# Tuning a nanobody against a Bacillus DUF3775 domain-containing protein

Target sequence: MLGEMNVILKGVIKLARDRRLFYEQLDKGDSGSSPQDIIDFSKSPEGQELAKKEELLENYLKELDFDTVKNIQTIMYLGRDKDYNKEDTPEEIYRKEREYFDSQGWNSQDIEINKIVEKAPLDKYLEDGLEILKITTLK

Starting nanobody: QLQLVESGGGLVQAGGSMRLSCAASGTISTFFLGWHRQAPGKQRELVAKIIWDITNADDSVKGRFTISRDNTKNTVYLQMNSLKVEDTAVYYCAALSLRDEGVLYWGQGTQVTVSS

Predicted starting complex, target first:
């Protein structure tokens, strides 16, 4: 179930970390910004690089099948919320978490991808989820 | 082209609360989203912004105003609490797509008037 997922998750985590670390070195909040300041940022080399990193992450996720996207989202929320029975095995933790989301129903693939892309720090949520599930990303 | 329509403005008593909404005609999940305001005789200025799950508010409204969004409804919100007379302005929703050479989309604005 998670063998091929290790490679995919490593890719998502890397792209998410690259995006987050780049952003954290740029804008730490900006009181009094004008509309022109925002436009100027978007055209700057820094704004363009952020856009590229966002696009890389988004496109990576869009190439995945929907079941894979559901797995990533399940792991992400597990890592963020850490709401699981600590006496369960990793396999049971994942199964129960995935079954919960399955029972709630899924929106379209595009919507579910957007939920992943909008999370920050996405890389840390995924890493924490993998740690809970005792999954090591090889290489 | 993305269209933005604000609603929820009006007259409110100082110390009161108001929630602004901004309905978008399409997906906004990857946009830099914000609320700006323009008081009479002043330049339009950023009030609060959200990218991903990261929010930030101008120092003048920090702790009083909260930006949020609901991507399933393509809607951005501004919750305004402890309103002051100096918050009186036209409030504009804005969305920036980095992919479109930095095109900044604006709504038509909604008036917020805070009476003493």
């Amino acid at each position: 179930m998670l063998g091929e997922m290790n490679v995919i998750l490593k890719g998502v985590i890397k792209l998410a970390r690259d995006r987050r670390l780049f952003y954290e070195q740029l804008d730490k909040g900006d009181s009094g910004s004008s509309p022109q300041d925002i436009i100027d940022f978007s055209k700057s080399p820094e704004g363009q690089e952020l856009a590229k990193k966002e696009e890389l992450l988004e496109n990576y996720l869009k190439e995945l099948d929907f079941d894979t996207v559901k797995n990533i989202q399940t792991i992400m929320y597990l890592g963020r919320d850490k709401d699981y029975n600590k006496e369960d095995t990793p396999e049971e933790i994942y199964r129960k978490e995935r079954e919960y989301f399955d029972s709630q129903g899924w929106n379209s693939q595009d919507i579910e991808i957007n939920k992943i892309v909008e999370k920050a720090p996405l890389d840390k949520y995924l890493e924490d989820g993998l740690e809970i599930l005792k999954i090591t990303t090889l290489k | 082209q993305l269209q933005l329509v604000e609603s929820g403005g009006g007259l409110v008593q100082a110390g009161g609360s108001m929630r602004l909404s901004c309905a978008a005609s399409g997906t906004i999940s990857t946009f830099f989203l914000g609320w700006h305001r323009q008081a009479p005789g002043k330049q339009r200025e950023l009030v609060a912004k959200i990218i991903w799950d990261i929010t930030n508010a101008d120092d003048s409204v920090k702790g009083r105003f909260t930006i949020s969004r609901d991507n399933t409804k393509n809607t951005v919100y501004l919750q305004m609490n402890s309103l002051k007379v100096e918050d009186t302005a036209v409030y504009y929703c804005a969305a920036l797509s980095l992919r479109d050479e930095g095109v900044l989309y604006w709504g038509q604005g909604t008036q917020v008037t805070v009476s003493s």

The site on this DUF3775 protein is mostly helical. The target offers nonpolar surface at Y23, P35, I38, I39 and L50, an acidic patch at E54 and E58, and accessible backbone from E118 to A120. Numbering is sequential along each chain, with no antibody scheme. Every structure and effect below is computed rather than measured.

## 1. L96S

The nanobody's L96, in CDR3, rests against target I38 and S42. Put simply, L96S is predicted to make the binder stick less tightly, so the parent sequence stays. The candidate cannot be placed reliably, but serine probably covers this surface less well than leucine.

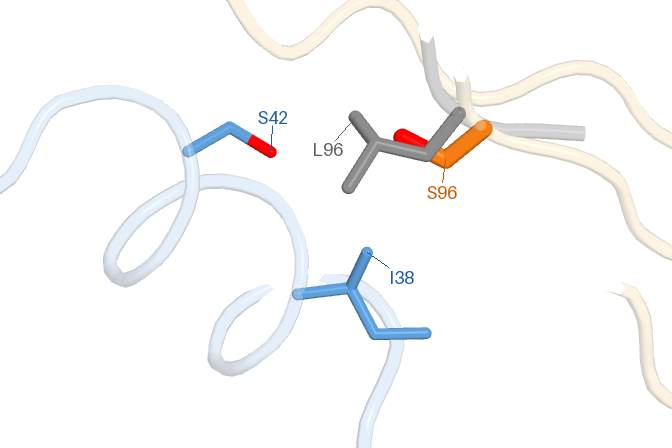
L96S beside target I38 and S42, with the old side chain gray, the new one orange and target residues blue. Each close-up shows one of several predicted models, with close polar atoms joined by dashes; the text goes by what most predictions agree on, which may be fewer bonds.

## 2. K49P

K49, in CDR2, only grazes target D30. With K49P included, the binder is expected to fall far behind the parent sequence. No trustworthy pose emerges. So faint a contact hardly explains the drop; proline, which lacks a backbone NH, may distort the strand.

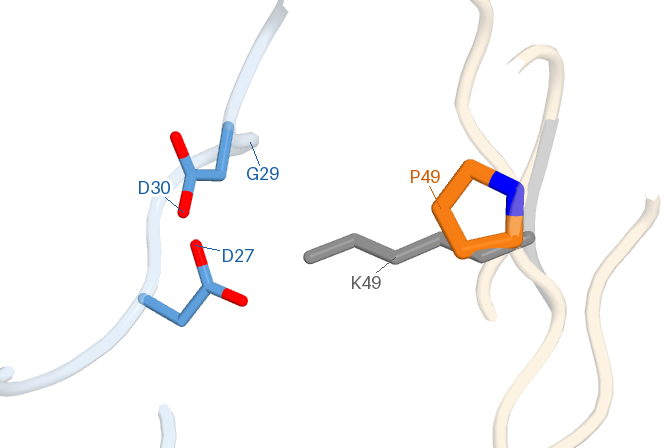
K49P laid onto the earlier pose, near target D27, G29 and D30.

## 3. D53R

D53, in CDR2, hydrogen-bonds backbone to backbone with target E118, despite their like charges, and leans on target K119. The D53R substitution sharply reduces predicted affinity and is dropped. Its pose is uncertain, though a long, positive side chain may sit badly beside that lysine.

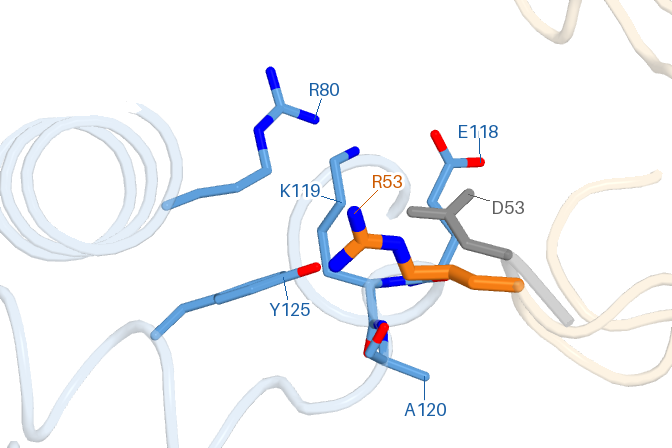
D53R laid onto the earlier pose, near target R80, E118 and K119.

## 4. E101P

E101, in CDR3, brushes target S42 and K43. In the model, E101P makes the binder stick far more tightly, and this becomes the parent sequence. P101 settles against both residues, while the binder's L98 gains contacts with target F41 and Q48. Proline plausibly holds the loop in a shape that suits this surface.

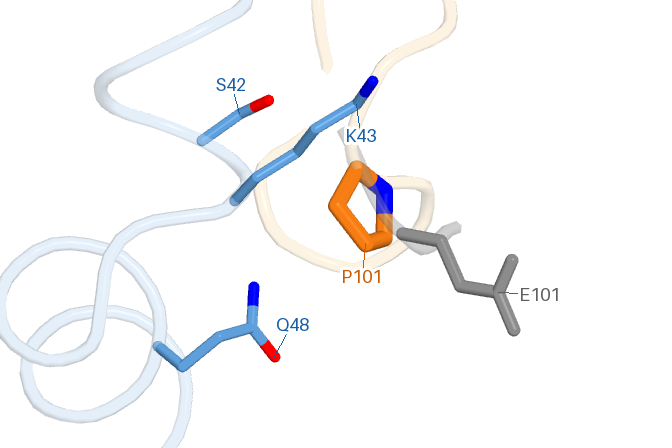
E101P with target S42, K43 and Q48.

## 5. S29T, T30H, I51L, N56S

In CDR1, S29 hydrogen-bonds to target N114 and T30 touches target E54. In CDR2, I51 lies against target Y23 and N56 has no steady partner. With these substitutions, the binder is predicted to outbind the parent sequence, and all are carried forward.

T29 trades its hydrogen bond for contact with target V117, H30 hydrogen-bonds to target E54 and E58, L51 reaches target L50, and S56 skims target D27. The binder's K49 also forms a salt bridge with that aspartate. A donor facing carboxylates makes chemical sense, but the credit is shared.

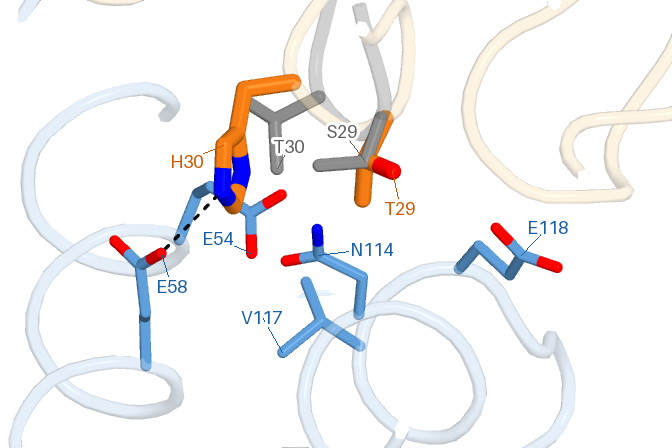
T30H and S29T with target E54, E58, N114 and V117.

## 6. T29S, D53E, S56G, P101S

T29 sits on target N114 and V117, D53 pairs with the backbone of target E118, S56 skims target D27, and P101 covers target S42 and K43. Together, the substitutions reduce predicted affinity and are discarded. E53 keeps the backbone bond, but contacts with target V117 and K43 disappear, as does the binder's K49 salt bridge. Reduced packing and floppier loops could both contribute.

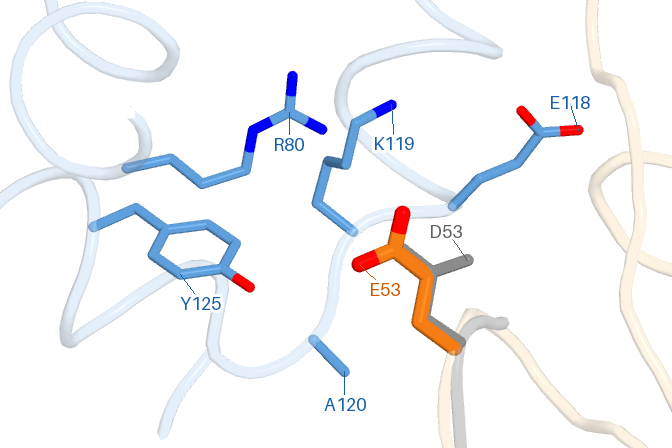
D53E with target E118, K119 and A120.

## 7. T29M, F32M, D53N, L98T

Alongside T29 and D53, this candidate alters F32, which touches target Y23 and F41, and L98, which touches target A51 and E54. Put simply, the modelled binder sticks much less tightly, and the parent sequence stands. M29 extends to target E118, but N53 loses the backbone bond, M32 leaves target F41, and T98 scarcely reaches target A51. Several loops seem to loosen at once.

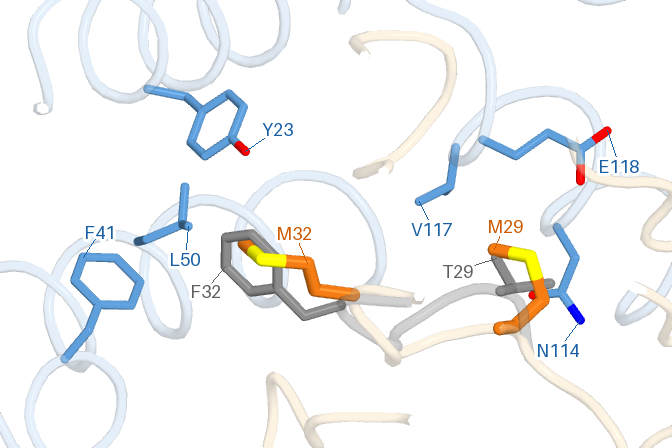
T29M and F32M with target Y23, F41, N114 and V117.

## 8. H30S, T55H, D58Q, G102N

H30 engages the acidic patch, T55 grazes target D27, D58 hydrogen-bonds to target S31 and G32, and G102's backbone bonds to target S42. As long as this set is included, the binder is expected to underperform the parent sequence. S30 preserves the hydrogen bonds, but H55 and Q58 find no steady partner and N102 only brushes target K43. The cost may therefore lie outside position 30.

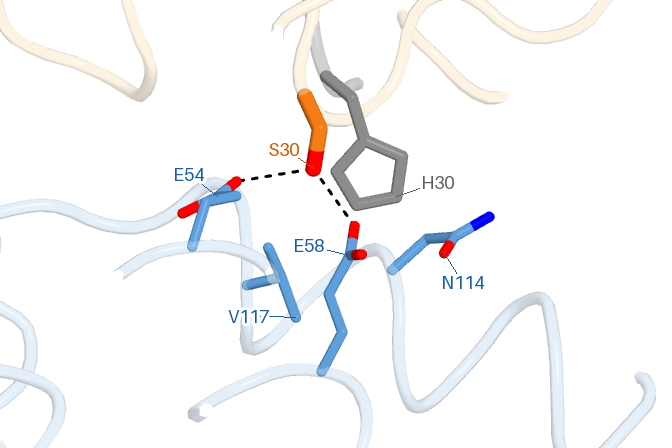
H30S with target E54 and E58.

## 9. L51E, W52Y, S56T, L98W

L51 touches target Y23 and L50, while W52 spans those plus target R19, E118 and A120. S56 lies near target D27, and L98 on target A51 and E54. The combination lowers computed affinity and is not kept.

E51 hydrogen-bonds to target Y23, T56 meets target D30 and W98 adds target L50. However, Y52 gives up target L50 and A120, and the binder's H30 loses its hydrogen bonds. Those losses probably outweigh the gains.

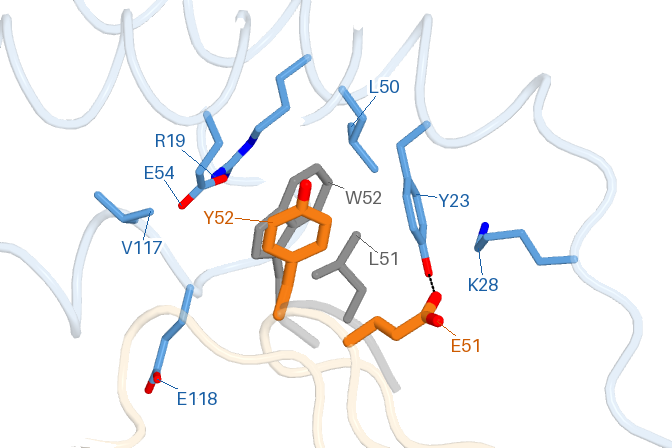
W52Y and L51E with target R19, Y23, L50 and E54.

## 10. L51I, S56D, G102L, L104N

L51 and S56 change again, along with G102, bonded to target S42, and L104, which lies across target P35 and I39. This candidate is predicted to hold less tightly, leaving the parent sequence in place. I51 hardly reaches target Y23, L102 loses the backbone bond, and N104 retains only target I39. D56 grazes target S31, and its charge may be unwelcome near target D27, whose salt bridge disappears.

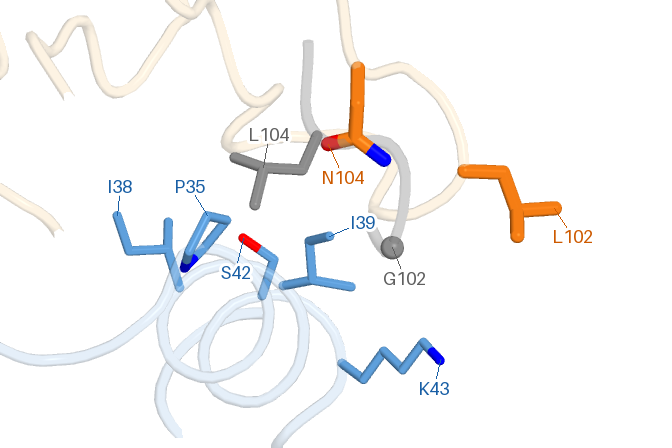
L104N and G102L with target P35, I39 and S42.

## 11. F32L, D53E, A57Y, S97H

F32 contacts target Y23 and F41, D53 contacts target E118 and A120, and neither A57 nor S97 has a steady partner. With these included, the binder is expected to outbind the parent sequence, which it replaces.

E53 keeps the backbone pairing, rests on target K119 and hydrogen-bonds to the backbone of target A120. The binder's T29 and S56 gain hydrogen bonds to target E118 and D27, respectively. L32 makes only glancing contact, and Y57 and H97 remain unengaged. Glutamate's reach may help, but D53E also appeared in candidate 6, so context probably matters.

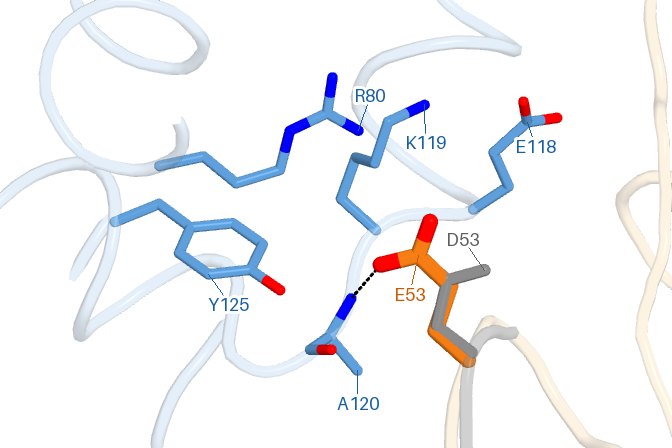
D53E amid target R80, E118, K119, A120 and Y125.

## 12. T29W, S56H, L98K, G102D

T29, S56 and G102 hydrogen-bond to target E118, D27 and S42, respectively, and L98 rests on target A51 and E54. These substitutions reduce modelled affinity and are left behind. K98 and D102 form salt bridges with target E54 and K43, yet W29 shifts toward target D110 and I111, and the bonds to target D27 vanish. New charge pairs apparently cannot make up for the disturbed fit.

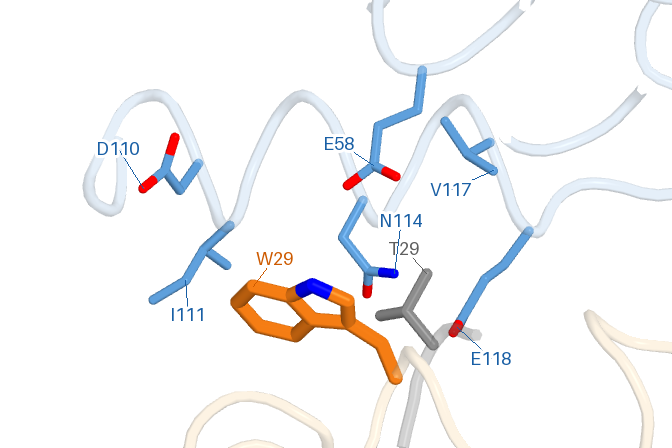
T29W with target D110, I111, N114 and E118.

## 13. H30M, L51I, E53F, I54K

H30 bonds to the acidic patch and E53 to the target backbone, while L51 and I54 both touch target Y23. Put simply, the predicted grip becomes far weaker, so the parent sequence stays. I51 adds target F41 and L50, and K54 reaches target L26 and K28, but M30 and F53 lose their predecessors' hydrogen bonds. Extra packing seems a poor substitute for those polar anchors.

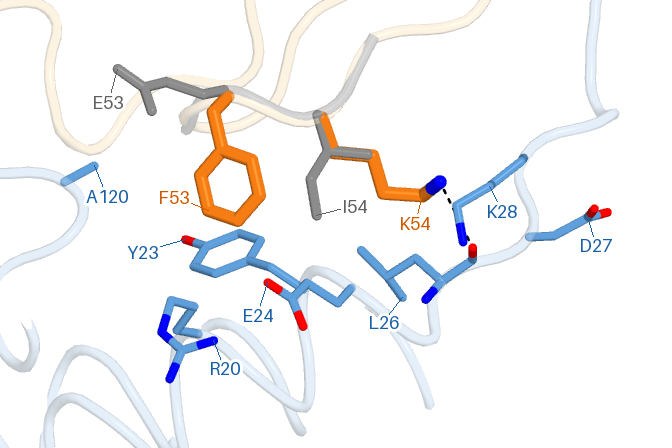
I54K and E53F near target Y23, L26, K28 and A120, with the old binder laid onto the new pose.

## 14. T29S, D100I, P101A, L104F

T29 touches target N114, V117 and E118. In CDR3, D100 has no steady partner, P101 covers target S42 and K43, and L104 covers target P35 and I39. Carrying this set, the binder is expected to trail the parent sequence by a wide margin. F104 adds target I38 and I100 stays unengaged, but S29 keeps only faint contacts and A101 leaves target S42. Losing proline's rigidity would fit candidate 4, though it is not isolated here.

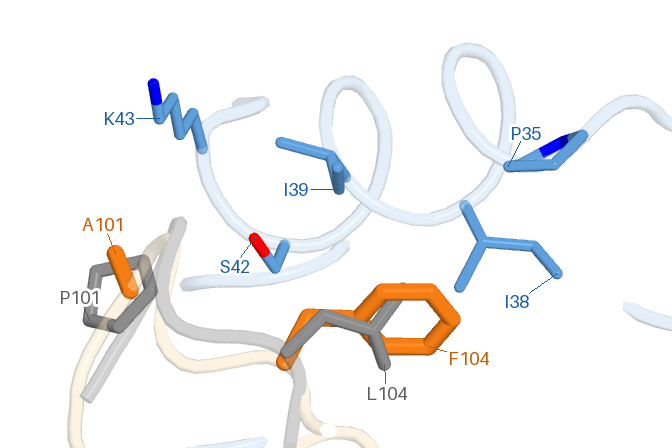
L104F and P101A with target P35, I38, I39, S42 and K43.

## 15. E53D, L96F, R99G, L104I

E53 bonds to the target backbone, L96 touches target S42, R99 forms salt bridges with target E54 and E58, and L104 lies on target P35 and I39. The set is roughly neutral for predicted affinity, and the parent sequence is retained. D53 and G99 lose those polar links, while F96 and I104 both pick up target I38. Gains and losses may simply cancel.

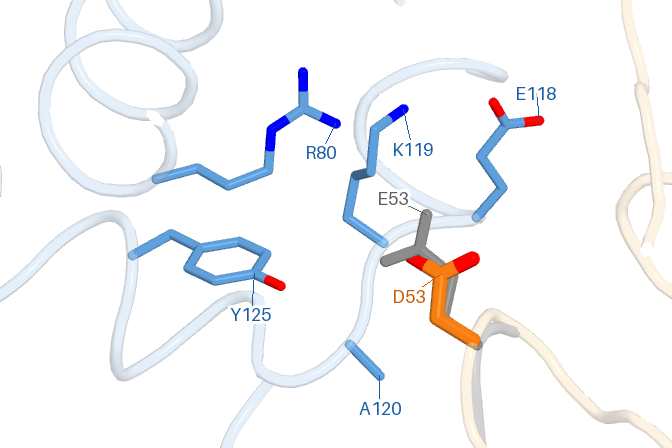
E53D with target E118, K119 and A120.

## What this target wants

The best design is candidate 11, predicted to bind far better than the start. It carries S29T, T30H, F32L, I51L, D53E, N56S, A57Y, S97H and E101P.

Final sequence: QLQLVESGGGLVQAGGSMRLSCAASGTITHFLLGWHRQAPGKQRELVAKILWEITSYDDSVKGRFTISRDNTKNTVYLQMNSLKVEDTAVYYCAALHLRDPGVLYWGQGTQVTVSS

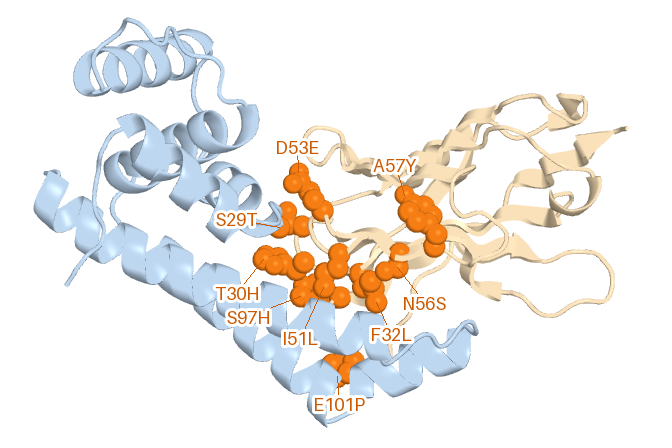
The final complex, with the target pale blue, the binder pale orange and side chains that differ from the start as orange spheres.

The predictions most clearly favor proline at binder position 101, against target S42 and K43, and a hydrophobic residue at 96. Evidence from grouped substitutions is softer. It favors nonpolar side chains at 98 and 104, threonine at 29, and a hydrogen-bond donor at 30 facing target E54 and E58. In CDR2, it favors L51, W52 and I54 around target Y23, an acidic residue at 53 beside target E118 to A120, and K49 and S56 facing target D27.

The predictions argue against K49P, D53R and L96S individually. They also discourage combinations that add bulk or salt bridges while disrupting the hydrogen bonds of CDR1 and CDR2.